# Nanobody substitutions against a DUF1353 domain-containing protein from a marine sediment metagenome

Target sequence: MSSFTSPLIVKVLGKHKFELFRSFTFHVDSRYSKELIRVPKGFITDFASVPKAFWSIIPPYGKYTKAAVLHDYLYKYHGFVSGNQTISYTRKEADQLFLKAMEVLGVGRIKRWIMYQAVRRFGAKAWNK

Starting nanobody, numbered sequentially along the chain: QVQLVESGGGLVQAGGSLRLSCAASGIDLSKYSTAWYRQDPGKQRALVARISSDGITNYDDSVKGRFTISRDNAKNTVHLQMNSLKPEDTAVYYCNARDFLTLKDYWGQGTQVTVSS

Here is the predicted structure of the unmutated complex.
Amino acid sequence: MSSFTSPLIVKVLGKHKFELFRSFTFHVDSRYSKELIRVPKGFITDFASVPKAFWSIIPPYGKYTKAAVLHDYLYKYHGFVSGNQTISYTRKEADQLFLKAMEVLGVGRIKRWIMYQAVRRFGAKAWNK
Amino acid sequence: QVQLVESGGGLVQAGGSLRLSCAASGIDLSKYSTAWYRQDPGKQRALVARISSDGITNYDDSVKGRFTISRDNAKNTVHLQMNSLKPEDTAVYYCNARDFLTLKDYWGQGTQVTVSS
């Protein structure tokens, strides 16, 4: 079962710009492999991986914020390090993890599907920057 | 009803080659992220190689250039070509298929690879 391990704690660096004060981890929850996506302390996020036109549908702070930060992290690195292994994700996989992360955080089905479709359709520029 | 069945493991001398195969039934592997994991005694399974539904491959650094993952959509199989084998490659190897929408994993029973000096 997928889960987040800790609250999001950030330093405010400016309008829509935040630095993680502590890491948080998303558990992908493999039965035999605890795949953990750690977003590290010091990661700076501005939600660039989520198109601005859709920020009003789900507030930039609140239920989905950790999912948006996770999504930004995956977009920046095209994957993550898990233990001694590097795992590369496609943009599609990162977007699918974003959908699951929003579900775990309790974002409503319609809203999370709209946001997922937004990043599927409009996320390529942010992925490639 | 979903089954993944590995084959192709065995004993091989260092420097040799093996080809692992994983046959799937009950799912269409072309729609899944498929992977090979290894398990050492007392440890969690570790990713060796994976291929996304879109065909993008990932390899653990220790096997890059020696191992090749591939998927045959027509036969619904995934393969791991293991070349230039080292004793350190000795482990049980597992086939995995992951549905990224649900993050549900399917696992095979594993196949032993033993590389002798």

All structures and binding changes here are computed predictions, unconfirmed by measurement.

## Y59N

Q: Does Y59N cost the starting design any predicted binding?

A: Yes, predicted binding drops, and the starting design remains the current lead. The binder's Tyr59, in CDR2, only grazes target Thr86, yet the Asn mutant cannot be placed reliably on the target. So faint a contact hardly explains the loss; the ring may instead support the nanobody's own structure.

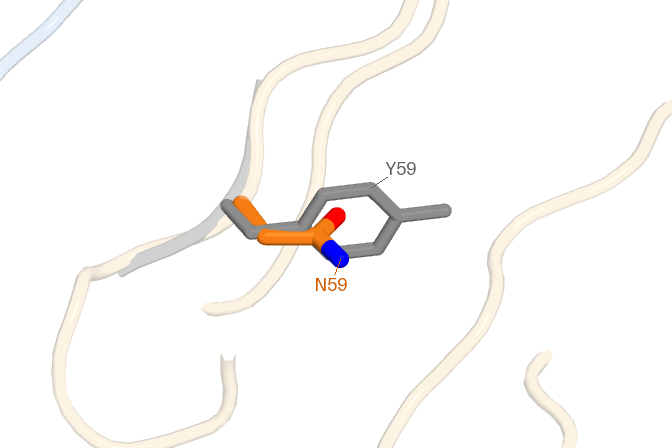
Y59N laid onto the earlier design's pose, with the old side chain gray, the new one orange, and no target residue (otherwise blue) near enough to draw. Dashes in these pictures mark polar contacts in a single prediction; the text counts only contacts that most of the models share.

## R98L and L103T

Q: What is the net predicted effect of R98L with L103T?

A: A loss of predicted binding, so neither is kept. In CDR3, Arg98 forms a salt bridge with target Glu35, while Leu103 rests against target Phe26, Val28, Leu97 and Lys100. The mutant has no dependable pose. Leu cannot pair with an acid, and Thr offers less nonpolar surface, so either substitution could be responsible.

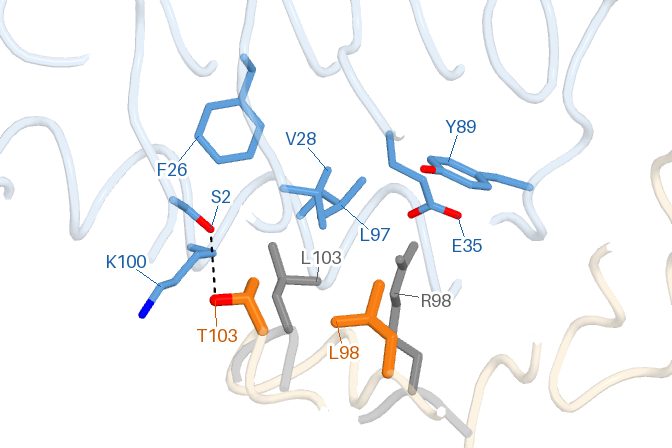
R98L and L103T with target Phe26, Val28, Glu35, Leu97 and Lys100.

## F100W

Q: Is F100W predicted to be favorable for binding?

A: No, it is predicted to be unfavorable and is dropped. The binder's Phe100, in CDR3, lies against target Tyr89, Glu93, Gln96 and Leu97. With Trp, the model finds no convincing arrangement of the complex. The larger double ring may be too bulky for this spot beside the target's helix.

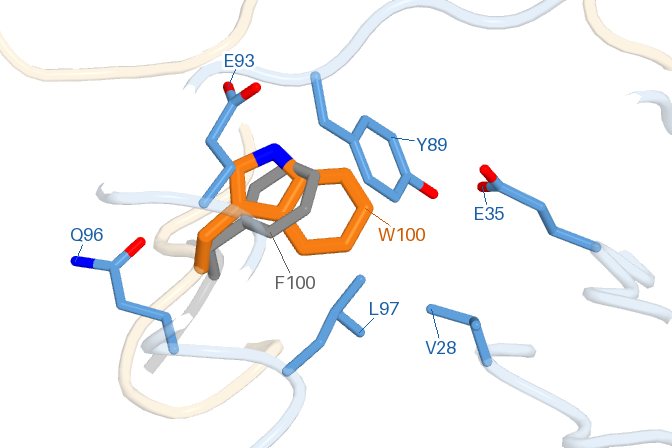
F100W with target Tyr89, Glu93, Gln96 and Leu97.

## S53D and L101A

Q: Is the S53D, L101A mutant expected to bind less or more tightly than the current lead?

A: Far more tightly, by prediction, and it becomes the current lead. In CDR2, Ser53 just brushes target Lys92, whereas Asp53 forms a salt bridge with it. In CDR3, shortening Leu101 to Ala leaves little of its packing on target Gln96. The binder also loses Arg50's packing on target Tyr89 and Asn58's hydrogen bond to the backbone of target Ser88. The new charge pair is a plausible source of the gain, but the two substitutions are not tested separately.

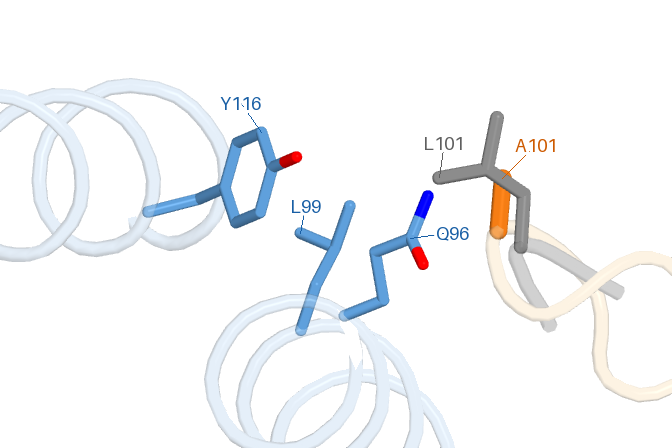
L101A with target Gln96, Leu99 and Tyr116.

## F100L

Q: Does F100L cost us any predicted binding?

A: No, predicted binding improves, and this mutant becomes the current lead. The binder's Leu100 keeps Phe's packing on target Tyr89 and Glu93 but gives up Gln96. Elsewhere, binder Tyr37 now packs against target Glu35, and binder Arg50 regains target Tyr89. On the debit side, binder Arg45 loses a backbone hydrogen bond to target Ser33, and binder Asp53 nears the like-charged target Glu93. A smaller nonpolar side chain may let the surfaces settle together better.

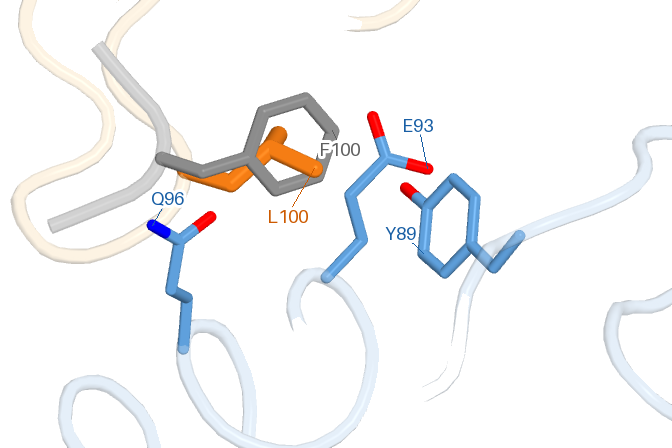
F100L with target Tyr89, Glu93 and Gln96.

## D54E and D105N

Q: What is the net effect on modelled binding of D54E with D105N?

A: A net loss in the model, so the current lead stands. In CDR2, Glu54 leans on target Thr90 just as Asp did. In CDR3, Asp105 skims target Ser30, while Asn105 packs against target Tyr32. Binder Leu103 gains contact with target Asp29, but the framework suffers: Tyr37 loses its hydrogen bond and packing with target Glu35, and Gln44 leaves target Lys34. Those losses may outweigh the new contacts.

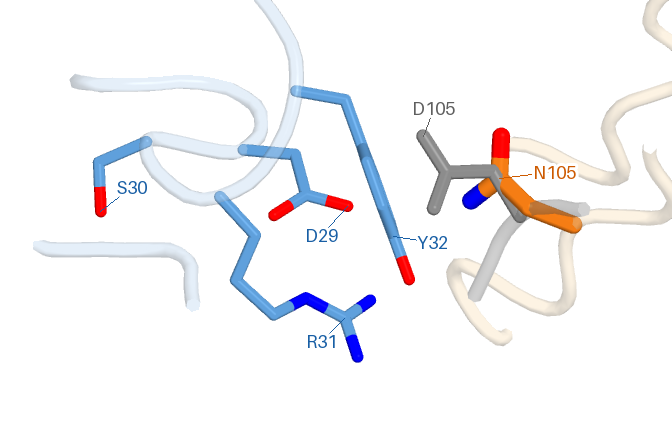
D105N with target Asp29, Ser30, Arg31 and Tyr32.

## S52A and L100P

Q: Do the predictions favor S52A together with L100P?

A: No, the pair is predicted to be strongly unfavorable and is discarded. The binder's Ser52, in CDR2, lightly touches target Thr90 and Glu93, and its Leu100 packs on target Tyr89 and Glu93. The mutant has no trustworthy pose. Pro shortens the side chain's reach and constrains the backbone, making it the likelier culprit, though this mutant alone cannot show that.

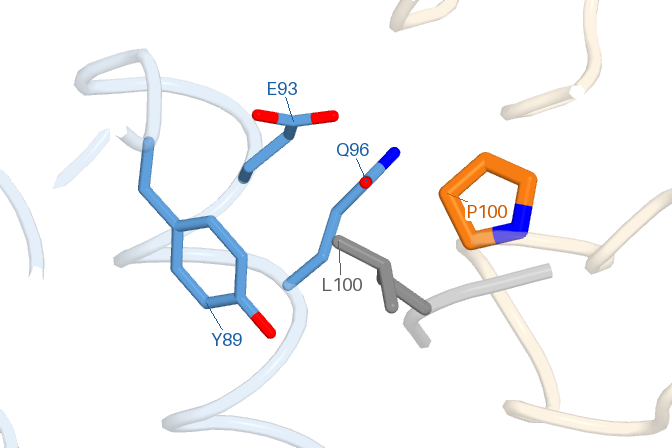
L100P laid onto the earlier design's pose, with target Tyr89, Glu93 and Gln96.

## D54E and R98F

Q: Should the D54E, R98F mutant bind less or more tightly than the current lead?

A: Far less tightly, the prediction says, and it is set aside. Beforehand, binder Asp54 contacts target Thr90 and binder Arg98 pairs with target Glu35; afterwards, the binder's placement is uncertain. Glu preserves the charge at 54, but Phe removes it at 98. Both uncharged replacements for Arg98 accompany losses, suggesting that the salt bridge matters, although neither is tested alone.

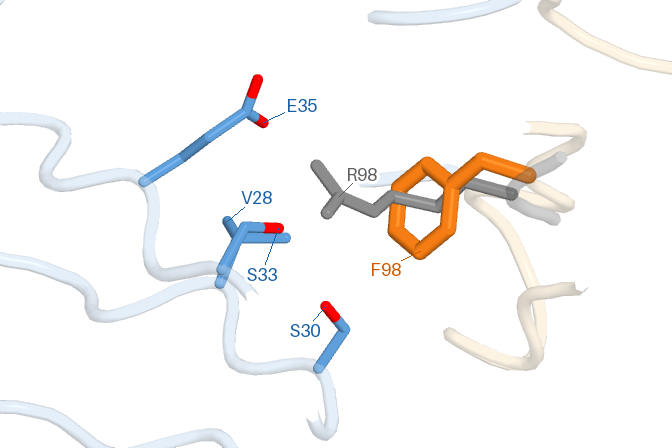
R98F with target Val28, Ser30, Ser33 and Glu35.

## D105N

Q: Does D105N alone cost any predicted binding?

A: Yes, a great deal is predicted to be lost, so Asp stays. The binder's residue 105 trades a glancing contact with target Ser30 for one with target Asp29. Binder Asn58 recovers its hydrogen bond to the backbone of target Ser88, while binder Tyr37 stops packing on target Glu35. These small shifts do not explain so large a drop. The acid may help shape CDR3.

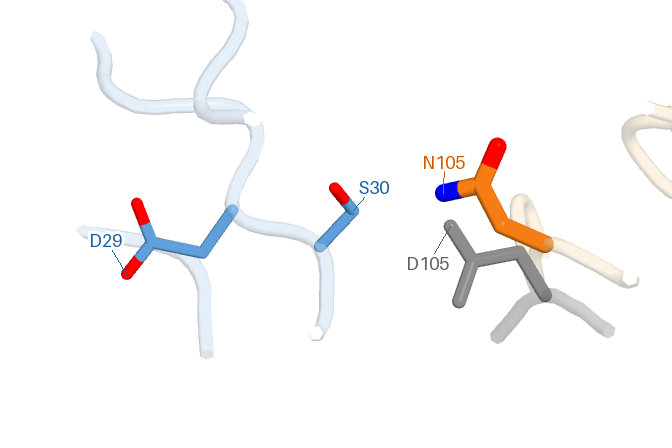
D105N with target Asp29 and Ser30.

## S52N and L100N

Q: What net effect is predicted for S52N with L100N?

A: A large loss of predicted binding; neither is carried forward. No reliable complex emerges. Asn at binder position 52 adds bulk near target Thr90 and Glu93, and at position 100 it puts a polar amide where Leu packed on target Tyr89 and Glu93. Crowding, lost nonpolar contact or both could be at work.

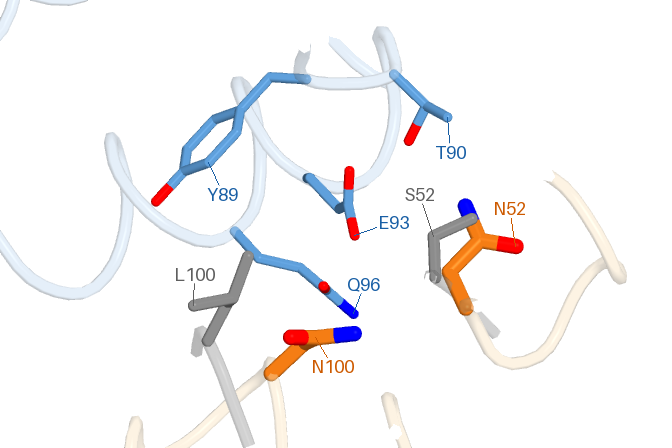
S52N and L100N with target Tyr89, Thr90, Glu93 and Gln96.

## L29F and D54E

Q: Is L29F with D54E a favorable change for predicted binding?

A: Yes, it is predicted to be favorable, and the mutant becomes the current lead. The binder's residue 29, in CDR1, makes no lasting target contact as Leu or Phe. Its Glu54 keeps Asp's packing on target Thr90, adds a hydrogen bond to it and also reaches target Lys92. The extra methylene may give useful reach. However, D54E also appears in two weaker mutants with other partners, and Phe29 could help indirectly, so the credit cannot be assigned.

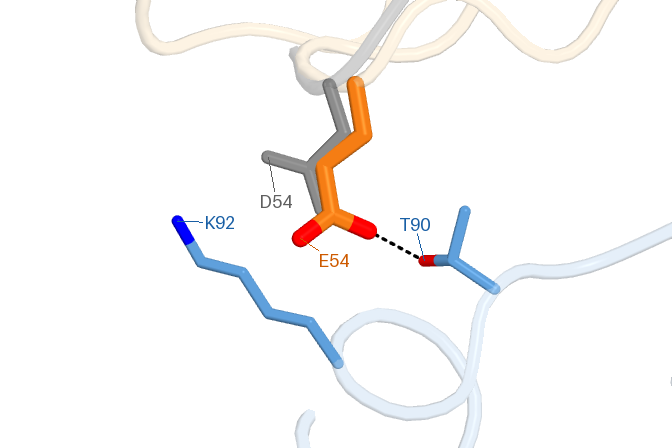
D54E with target Thr90 and Lys92.

## S52A

Q: Is the S52A mutant expected to bind less or more tightly than the current lead?

A: About equally, by prediction, and the current lead keeps Ser. Either side chain makes only marginal contact with target Thr90 and Glu93. Binder Tyr37 gains packing on target Ser33, and binder Leu47 a backbone hydrogen bond to target Gln85, with no clear benefit. The hydroxyl at 52 appears dispensable.

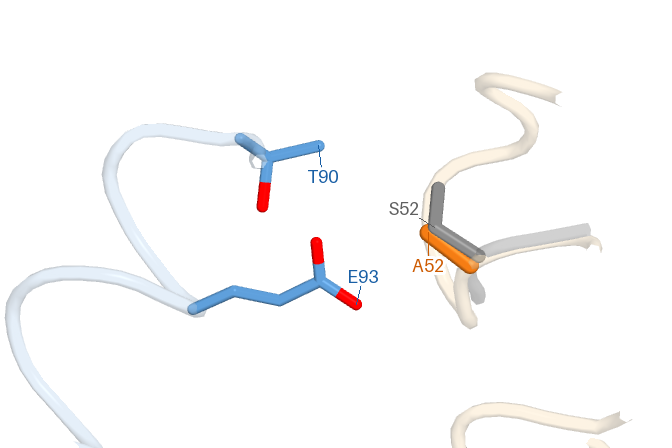
S52A with target Thr90 and Glu93.

## L100P

Q: Does L100P alone cost us predicted binding?

A: Yes, predicted binding falls sharply, and Leu is retained. In the current lead, binder Leu100 packs against target Tyr89, Glu93 and Gln96; Pro offers only a backbone hydrogen bond to Gln96. Binder Tyr37 also loses its hydrogen bond and packing with target Glu35, and binder Glu54 its hydrogen bond to target Thr90. Pro seems to sacrifice local packing and unsettle the wider interface.

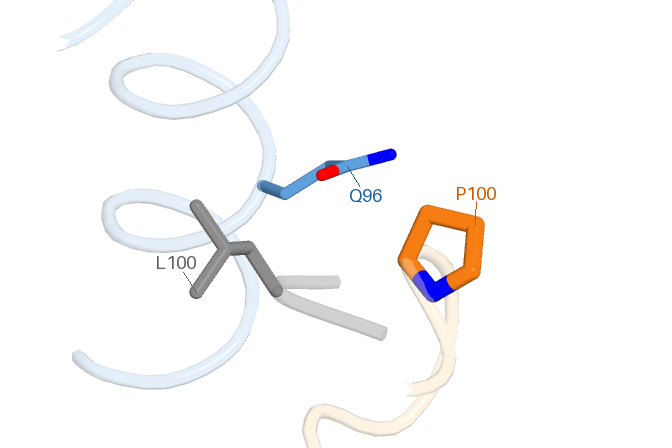
L100P with target Gln96, the old binder laid onto the new pose.

## S52A and L100P, with Phe29 and Glu54 present

Q: What is the net predicted effect of S52A with L100P on the current lead?

A: A large net loss is predicted, and the pair is dropped. Binder Ala52 grazes target Thr90 and Glu93 as Ser did, while binder Pro100 keeps just a trace of contact with target Gln96. Binder Tyr37 again loses its hold on target Glu35, and binder Ile56 leaves target Ser88. Given the two single mutants, Pro most likely accounts for the drop.

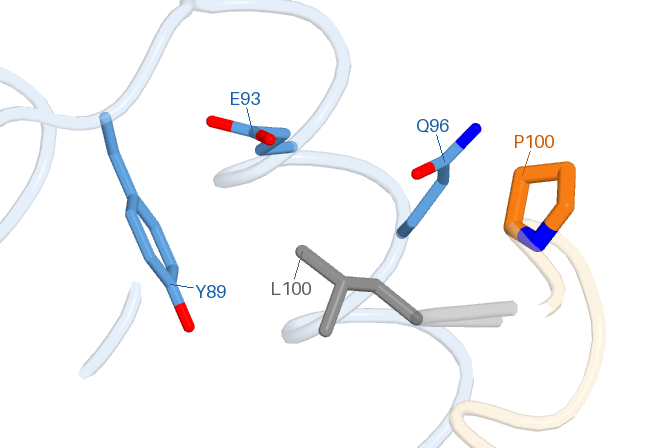
L100P with target Tyr89, Glu93 and Gln96.

## D53N and Y59I

Q: Is D53N with Y59I predicted to favor binding?

A: No, it is predicted to be highly unfavorable, so the current lead is unchanged. Binder Asn53 escapes the repulsion from target Glu93 but forfeits the salt bridge to target Lys92, only skirting those two and Gln96. Binder Ile59 loses Tyr's faint contact with target Gln85. The binder shifts position, losing Glu54's hydrogen bond to target Thr90 and Ile56's packing on target Ser88. The salt bridge may anchor CDR2, but replacing Tyr59 was also costly earlier, so either substitution could contribute.

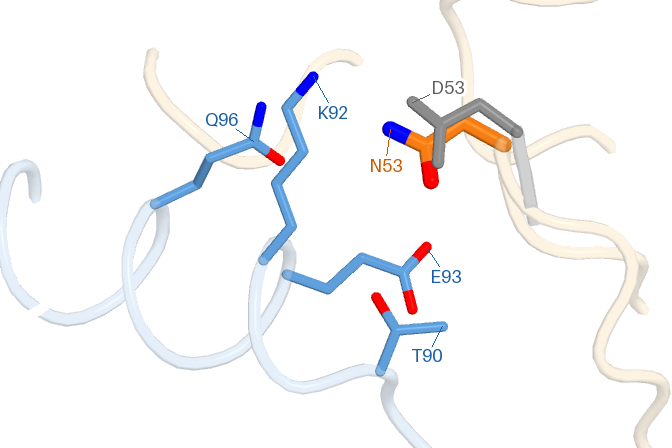
D53N with target Thr90, Lys92, Glu93 and Gln96.

## L103N and D105P

Q: Should the L103N, D105P mutant bind less or more tightly than the current lead?

A: Much less tightly in the model, and it is not kept. Binder Leu103 packs on target Val28 and Lys100. Asn keeps the Lys100 contact and hydrogen-bonds to target Ser2 and the Val28 backbone. Binder Pro105 brushes target Asp29 instead of Ser30. Binder Tyr37 loses its packing on target Glu35, and binder Glu54 its hydrogen bond to target Thr90. The new hydrogen bonds may not repay the lost nonpolar packing, or removing Asp105 may be the main cost.

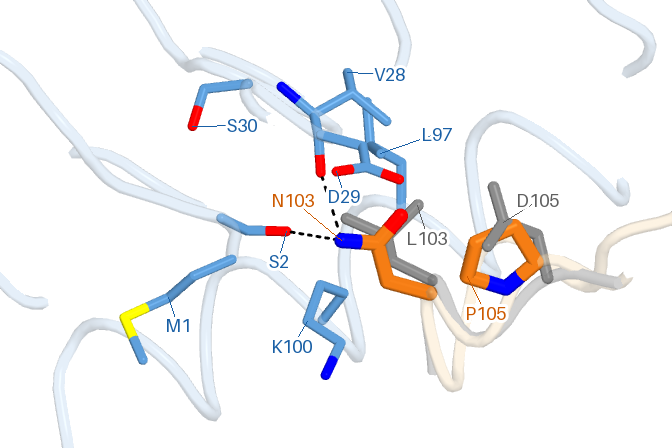
L103N and D105P with target Ser2, Val28, Asp29, Ser30 and Lys100.

## L100P and D105N

Q: Does L100P with D105N cost any predicted binding?

A: Yes, the predicted loss is large, and the current lead stands. Binder Pro100 gives up Leu's packing and scarcely reaches target Gln96. Binder Asn105 swaps Asp's slight contact with target Ser30 for a hydrogen bond to target Asp29. Binder Tyr37's grip on target Glu35 and binder Glu54's hydrogen bond to target Thr90 both disappear. Each substitution is damaging alone, and one new hydrogen bond apparently cannot compensate.

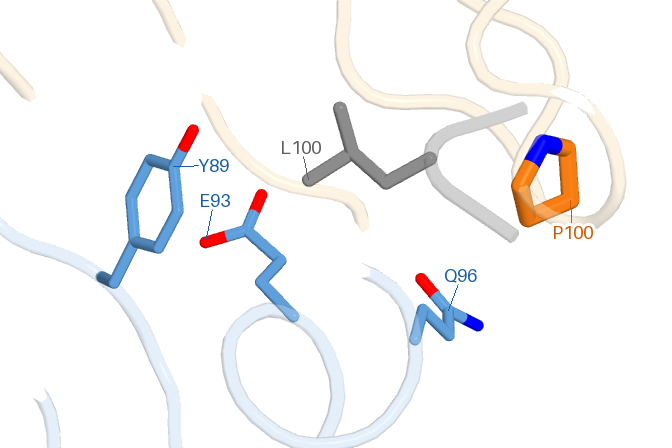
L100P with target Tyr89, Glu93 and Gln96.

## The best design and what the target wants

The best design carries L29F, S53D, D54E, F100L and L101A. It is predicted to bind far better than the start, with a confidently modelled interface.

Final sequence: QVQLVESGGGLVQAGGSLRLSCAASGIDFSKYSTAWYRQDPGKQRALVARISDEGITNYDDSVKGRFTISRDNAKNTVHLQMNSLKPEDTAVYYCNARDLATLKDYWGQGTQVTVSS

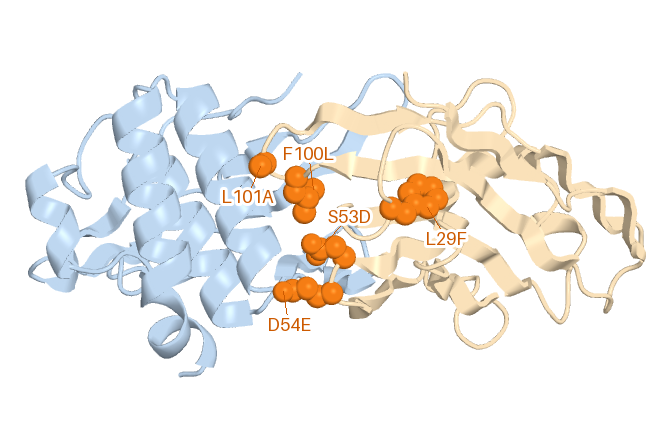
The whole final complex, with the target pale blue, the binder pale orange and the side chains that differ from the start as orange spheres.

In CDR2, the predictions favor charged side chains matched to the target's helix and the loop before it: Asp53 pairs with target Lys92, Arg50 pairs with target Glu93, and Glu54 hydrogen-bonds to target Thr90. Binder position 52 accepts either Ser or Ala.

In CDR3, they favor a medium-sized nonpolar residue at 100, against target Tyr89, Glu93 and Gln96, where Leu beats Phe and Phe beats Trp. Ala suffices at 101. Arg98, facing target Glu35, and Leu103, against target Val28 and Lys100, look worth keeping, though that evidence comes from paired substitutions.

The framework contributes too, with Tyr37 on target Glu35, Gln44 on target Lys34, and Arg45 and Trp107 on target Tyr32. Several weaker mutants loosen the first of these contacts.

The predictions argue against Pro or Trp at binder position 100, against removing the charge at 53 or 98, and against replacing Tyr59 or Asp105, even though those two hardly touch the target.